# Shaping a nanobody against an Agenet domain-containing protein

Target, an Agenet domain-containing protein from Mesangiospermae: MVFRRGDQVEVSSKEDGFAGSYFPATVVSELTKEEYIVQYMTLLKEDKSGPLREIVAPDEIRPVPPEIPATGFNLRDRVDAFANDGWWVGKITGKIGAKYFVRFQSTGDEGAYSLSDLRVHQEYVNGKWVPS

Starting nanobody, numbered sequentially along its chain: QVQLQESGGGLVQAGGSLRLSCAASGSISGLDFLDWDRQAPGKQRELVATITNRGGTDYADSVKGRFTISRDNAKNTVYLQMNSLKPEDTAVYYCNAVRSRRGRPSGVYWGQGTQVTVSS

Structure prediction before any mutation:
């Protein structure tokens, strides 16, 4: 898939501490067909002078997933929880009141999230969205 | 850790050219982004041009086709060739170097700036 300047995308990484995360970003430029400059929508440079930019490979970028409406989630559903300025993959482990408990695959940590901070987890494989 | 010093600014007539230089105190080959920003009086600082550690370039729309960013790693220097200058290009031009990747130590380094004034 080819991305153009201004496209809204999500950026992933296989580095320690970022596995299972997706950070919202905008494409700034295609440098080559193997390298893109992205600018994060949520992350800032260390000195906070502006948005963080990164040079990423095509396998670190995906489109923004289609919106799938959800009125609730069930035990063991795979979700993304919005936390720490990005989306993090986890599984539903319970619900108390209006809060869902999510265990994150990458860290084993668990947290509580409202429905508005959760989305259906989707995988982008070979140019197609697949259920997970 | 890296110090940057700009030079090459000055007064030039509209339609003229200037070449800015940004000398680094250390190696620039490991820095992810090398930028020229500018700030006109009373305006916000804007990114004008960027060059990556692999030589990819990008430009603000207002300068595309007129400005060219380049780097010489052997001299630890970044250049901005500015052609067809307009009065709207009048600003202090800053060199900025950024080591930027999630999960790694990062750094942002700024020069002191050089004045470019374009007379009509």
């Amino acid at each position: 898939m080819v991305f153009r300047r201004g496209d809204q995308v999500e950026v992933s990484s296989k580095e320690d501490g970022f596995a299972g995360s997706y950070f919202p970003a905008t494409v700034v430029s295609e440098l080559t067909k193997e390298e893109y400059i992205v600018q994060y929508m949520t992350l800032l440079k260390e000195d906070k002078s502006g948005p963080l930019r990164e040079i990423v490979a095509p396998d670190e970028i995906r489109p923004v997933p289609p919106e799938i409406p959800a009125t609730g989630f069930n035990l063991r559903d795979r979700v993304d929880a919005f936390a720490n300025d990005g989306w993090w993959v986890g599984k539903i482990t319970g619900k108390i009141g209006a809060k869902y408990f999510v265990r994150f695959q990458s860290t084993g940590d668990e947290g509580a999230y409202s429905l508005s901070d959760l989305r259906v987890h989707q995988e982008y494989v070979n140019g197609k969205w697949v259920p997970s | 850790q890296v110090q940057l010093q700009e030079s090459g600014g000055g007064l030039v007539q509209a339609g003229g050219s200037l070449r800015l230089s940004c000398a680094a105190s250390g190696s620039i080959s490991g820095l992810d982004f090398l930028d020229w920003d500018r700030q006109a009086p009373g305006k916000q600082r804007e990114l004008v041009a960027t060059i990556t550690n692999r030589g990819g370039t990008d430009y603000a729309d207002s300068v595309k086709g007129r400005f060219t960013i380049s780097r010489d790693n052997a001299k630890n220097t970044v250049y901005l060739q500015m052609n067809s200058l307009k009065p709207e290009d009048t600003a202090v031009y800053y060199c900025n170097a950024v080591r930027s990747r999630r999960g790694r130590p990062s750094g942002v380094y700024w020069g002191q700036g050089t004045q470019v004034t374009v007379s009509s």

Every structure and outcome here is a computed prediction, with nothing measured in a lab.

## 1. What does S100V + G103F do?

Both substitutions add hydrophobic side chains to the binder's CDR3. The starting design has no reliable pose, so the old contacts are unknown. Computed binding goes down, and the start remains the working design. The variant also lacks a clear placement, leaving the drop unexplained.

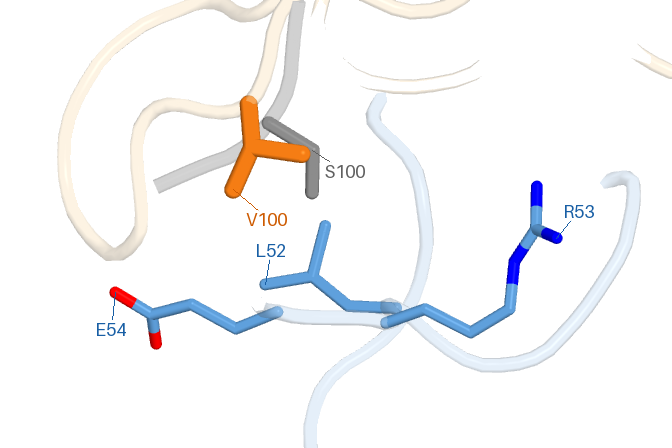
S100V beside target L52, R53 and E54, with the old side chain gray, the new one orange and target residues blue. Only one of the repeated predictions is pictured each time, with dashes for its possible hydrogen bonds; the description keeps to bonds found in a majority of the models.

## 2. How does D58V fare?

A CDR2 aspartate with unknown contacts becomes valine. Computed binding goes up, and D58V is kept. The valine grazes target V28, S29 and I37, a largely hydrophobic patch that probably accommodates it better than a negative charge.

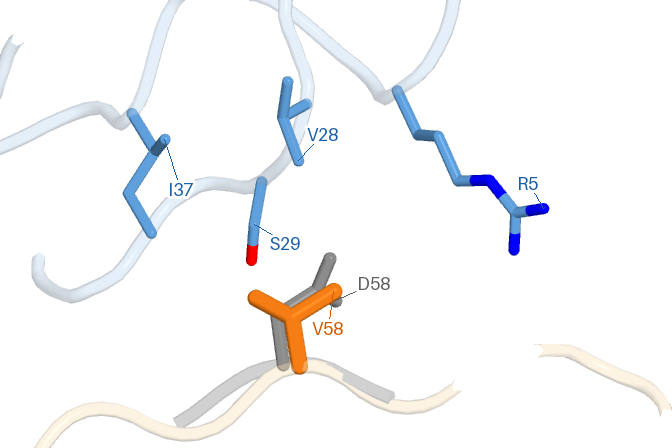
D58V near target R5, V28, S29 and I37.

## 3. What about S100V alone?

In the working design, this CDR3 serine hydrogen-bonds to the backbone of target R53. With valine, computed binding goes down, so serine stays. No dependable pose emerges, possibly because this design relies on that hydrogen bond.

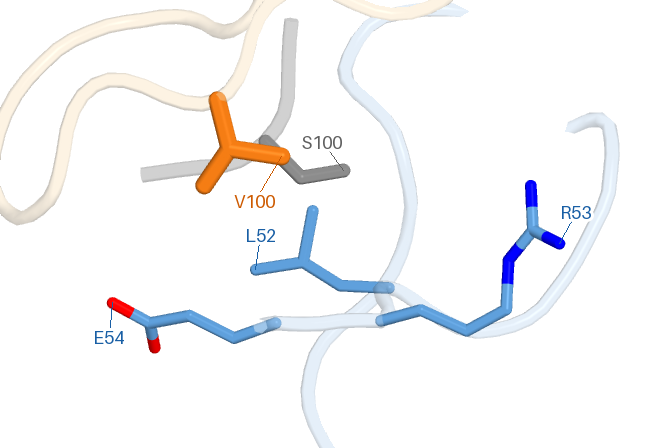
S100V with target L52, R53 and E54.

## 4. What follows from R102K + P105E?

In CDR3, R102 lies against target F18, Y40 and L43, hydrogen-bonds to Y40 and the S12 backbone, and forms a salt bridge with E54. Binder P105 has no lasting contact. Computed binding goes up, and both substitutions carry forward.

K102 keeps the contacts with target F18, Y40 and L43 and adds F23, but loses S12 and E54. Binder E105 just brushes target E46. Lysine may suit the aromatic cluster, or removing proline may relax the loop; the pair cannot separate these effects.

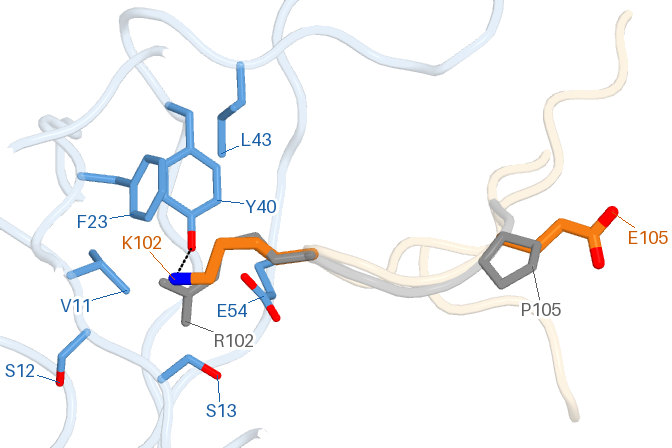
R102K + P105E, with target residues including S12, F23, Y40, L43 and E54.

## 5. Does L31F + G107D change anything?

Neither L31 in CDR1 nor G107 in CDR3 steadily touches the target. Computed binding goes up sharply, and both substitutions join the working design.

The new residues make no steady contact either, but CDR3 changes its grip. The G103 backbone now hydrogen-bonds to target E15, binder R104 takes over target F18 and F23 from K102, and S100 releases the target R53 backbone. The gain is probably indirect, through loop shape.

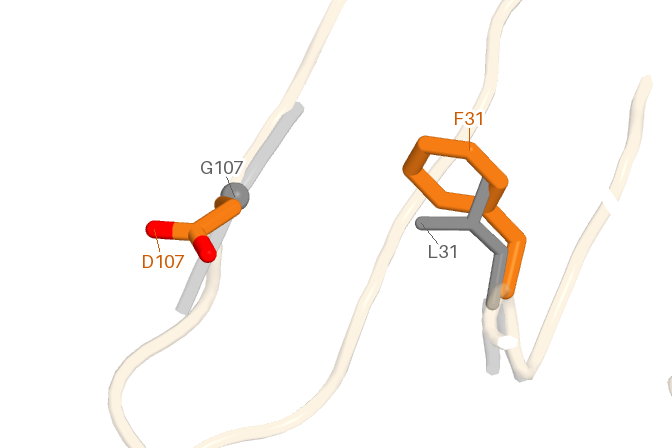
L31F + G107D, with no target residue near enough to draw.

## 6. What happens with T52R + S106A?

T52 in CDR2 rests on target I37 and I55, while S106 in CDR3 hydrogen-bonds to the target E46 backbone. Computed binding goes down steeply, and the pair is dropped. The variant cannot be placed reliably. Arginine may crowd the isoleucines, and alanine lacks serine's hydroxyl, so either could be responsible.

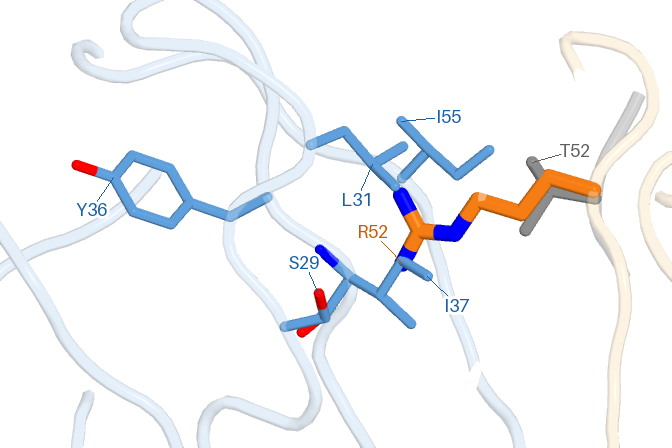
T52R laid onto the earlier pose, near target L31, I37 and I55.

## 7. Where does G30S + S100V lead?

By now, neither G30 in CDR1 nor S100 in CDR3 has a stable target contact. Computed binding goes up, making this the working design.

S30 finds no steady partner, but V100 settles against target E54 and binder V98 against target K45. S100V appeared in two earlier setbacks. It may be acceptable now because the serine's hydrogen bond is already gone, although G30S could also account for the gain.

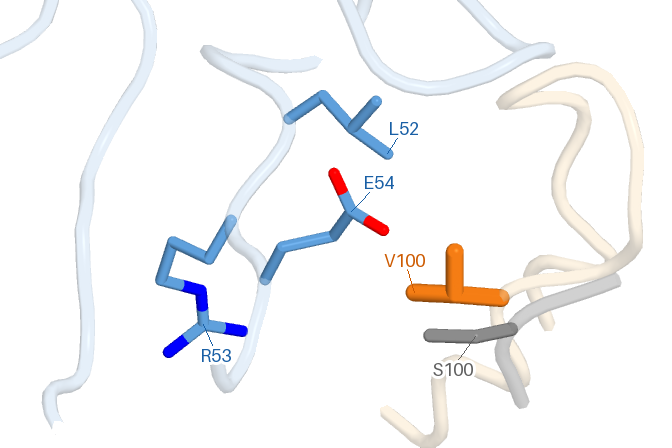
S100V next to target L52, R53 and E54.

## 8. What is the effect of F33V + R104S?

F33 in CDR1 lies across target I37, R53, E54 and I55. R104 in CDR3 nestles among target F18, F23, Y40, L43 and L52, with a hydrogen bond to Y40 and a salt bridge to E54. Computed binding goes far down, and neither substitution is kept. No clear pose remains, plausibly because the shorter side chains leave one or both patches uncovered.

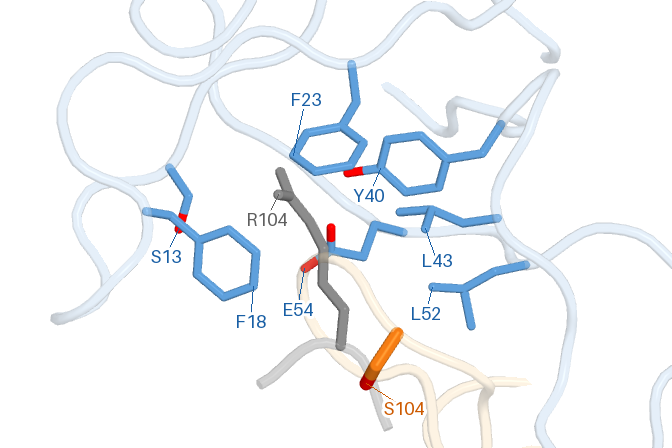
R104S laid onto the earlier pose, among target F18, F23, Y40, L43 and E54.

## 9. How does D35T + R104F compare?

D35 in CDR1 forms a salt bridge with target R53, and binder R104 links the target's aromatic cluster to its E54. Computed binding goes down by a wide margin, so the working design stands.

T35 still hydrogen-bonds to target R53, and F104 contacts the cluster plus target V11, S12 and S13. The pose shifts: binder D37 pairs with target R53, while T52 and V58 leave target I55 and V28. The new contacts apparently cannot replace the original charge pairs and fit.

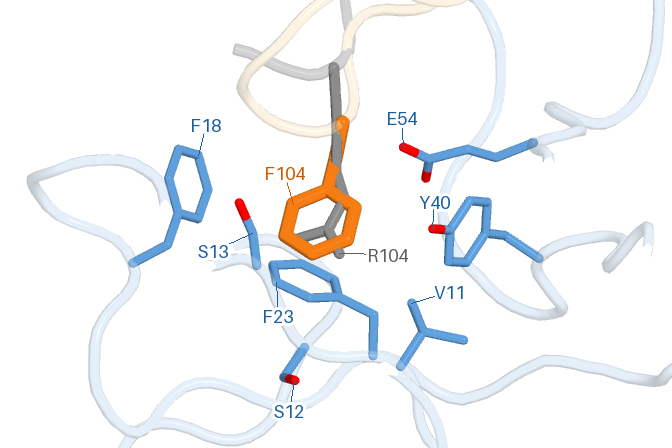
R104F with target residues including V11, F18, F23, Y40 and E54.

## 10. What does S106G bring?

S106 in CDR3 holds target E46 through hydrogen bonds involving both residues' backbones. Computed binding goes down heavily, and serine is retained. Glycine only skims E46. This lone substitution shows that the position matters, probably because serine both supplies a hydroxyl and limits loop flexibility.

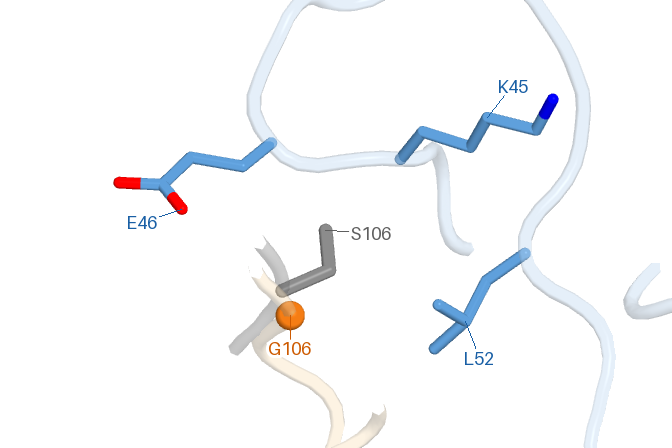
S106G near target K45, E46 and L52.

## 11. How does F33Y + G103T turn out?

F33 in CDR1 covers target I37 and R53 through I55, and the G103 backbone in CDR3 bonds to target E15. Computed binding goes down sharply, and the variant is set aside.

Of that patch, Y33 keeps only target R53, adding a hydrogen bond to its backbone. T103 gains contacts with target S13, E15, F18 and F23, while binder R104 loses target L52. Lost hydrophobic packing may outweigh the added bonds, though neither substitution is tested alone.

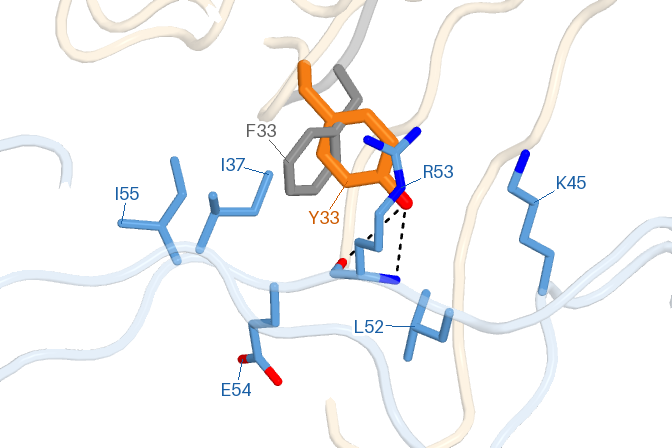
F33Y beside target I37, R53, E54 and I55.

## 12. What comes of G56R + N96R?

G56 in CDR2 lightly touches target L31, and N96 in CDR3 hydrogen-bonds to target K45. With the arginines, computed binding goes far down, so both are discarded. The placement becomes uncertain. R96 might repel target K45, or R56 might not fit where glycine did.

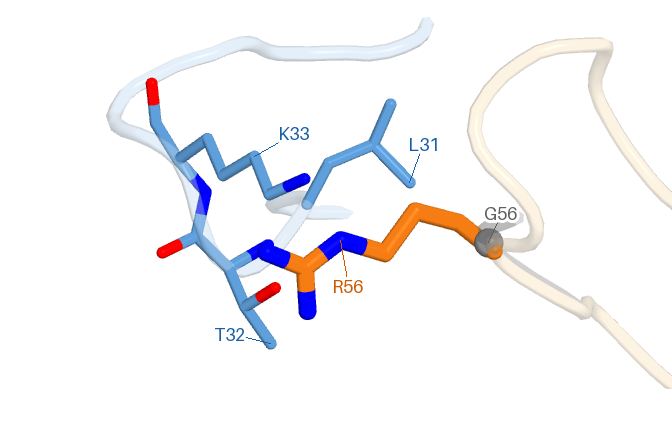
G56R laid onto the earlier pose, near target L31, T32 and K33.

## 13. What results from R54P + E105R?

Binder R54 in CDR2 leans on target E35 and I55, forming a salt bridge with the glutamate. E105 in CDR3 grazes target E46. Computed binding holds about level, and the working design is unchanged. P54 keeps only target I55, while R105 forms a salt bridge with target E46. One charge pair may offset the other.

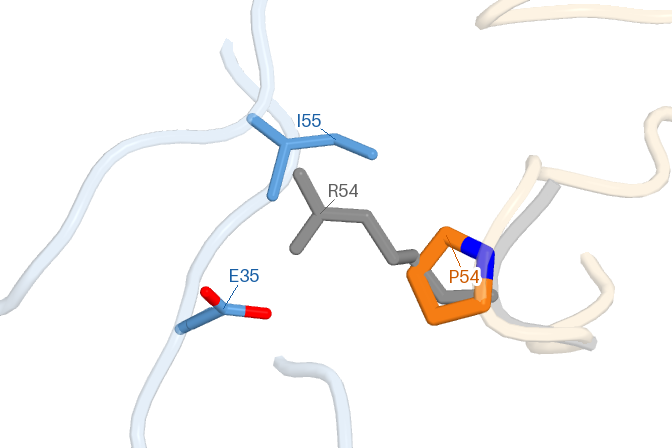
R54P with target E35 and I55.

## 14. And G103Y + R104K?

In CDR3, the G103 backbone bonds to target E15, and R104 fills the target's aromatic cluster. Computed binding stays about the same, and the pair is not adopted.

Y103 preserves the backbone bond and rests on target E15 and F18. K104 loses packing against target Y40 and L52 but retains the Y40 hydrogen bond and E54 salt bridge. A long, positive side chain therefore seems to be what counts, though tyrosine may be compensating.

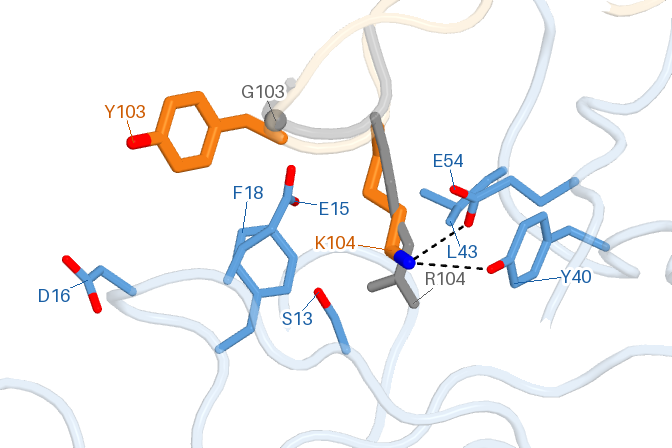
G103Y + R104K among target E15, F18, Y40, L43 and E54.

## 15. What does F33R + V98F do?

F33 in CDR1 spans the target patch around I37 and R53, and V98 in CDR3 touches target K45. Computed binding goes down steeply, and neither substitution is kept. There is no trustworthy pose to inspect, but arginine may repel target R53, and phenylalanine may be too bulky beside target K45.

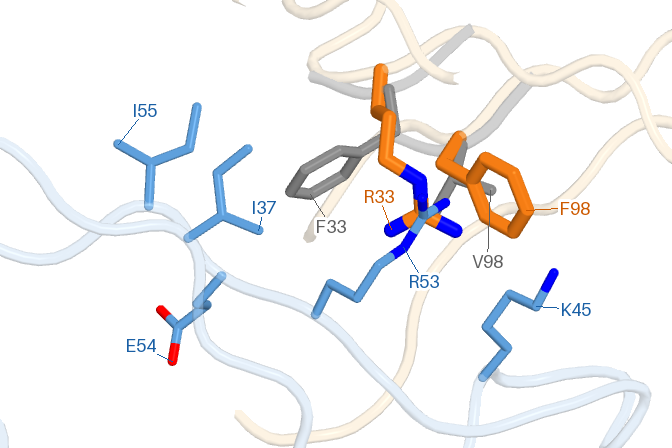
F33R + V98F laid onto the earlier pose, near target I37, K45, R53, E54 and I55.

## What does this target want from a binder?

The best design is variant 7, carrying G30S + L31F + D58V + S100V + R102K + P105E + G107D, with predicted binding far above the start and a confidently modelled interface.

Its sequence: QVQLQESGGGLVQAGGSLRLSCAASGSISSFDFLDWDRQAPGKQRELVATITNRGGTVYADSVKGRFTISRDNAKNTVYLQMNSLKPEDTAVYYCNAVRVRKGRESDVYWGQGTQVTVSS

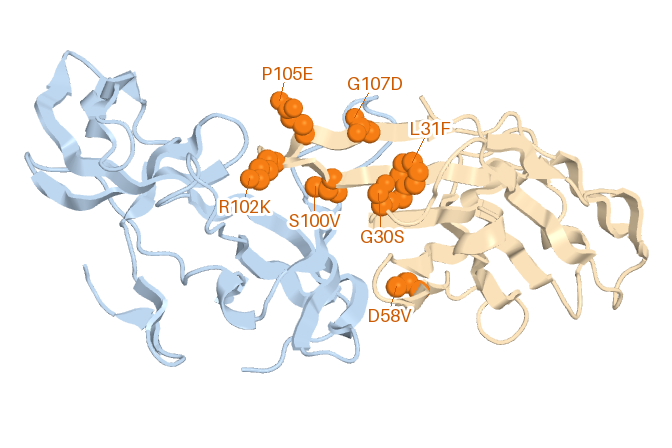
The whole final complex, with the target pale blue, the binder pale orange and side chains that differ from the start as orange spheres.

The predictions favor a long, positive side chain at binder position 104, lying against target F18, F23 and L43 while reaching Y40 and E54. They also favor phenylalanine at 33 over target I37 and I55, aspartate at 35 opposite target R53, and serine at 106 beside target E46. Compact binder residues complete the interface: T52, V58, N96, V98 and, in the final loop arrangement, V100. Of these preferences, only V58 and S106 are supported by single substitutions. Binder F31 and D107 are worth keeping together despite making no steady contact.

The predictions argue against glycine at 106 and a negative charge at 58. Paired substitutions also caution against replacing F33, removing the charge at 104, or putting bulky residues at 52, 56, 96 and 98, especially positive ones facing target K45 or R53.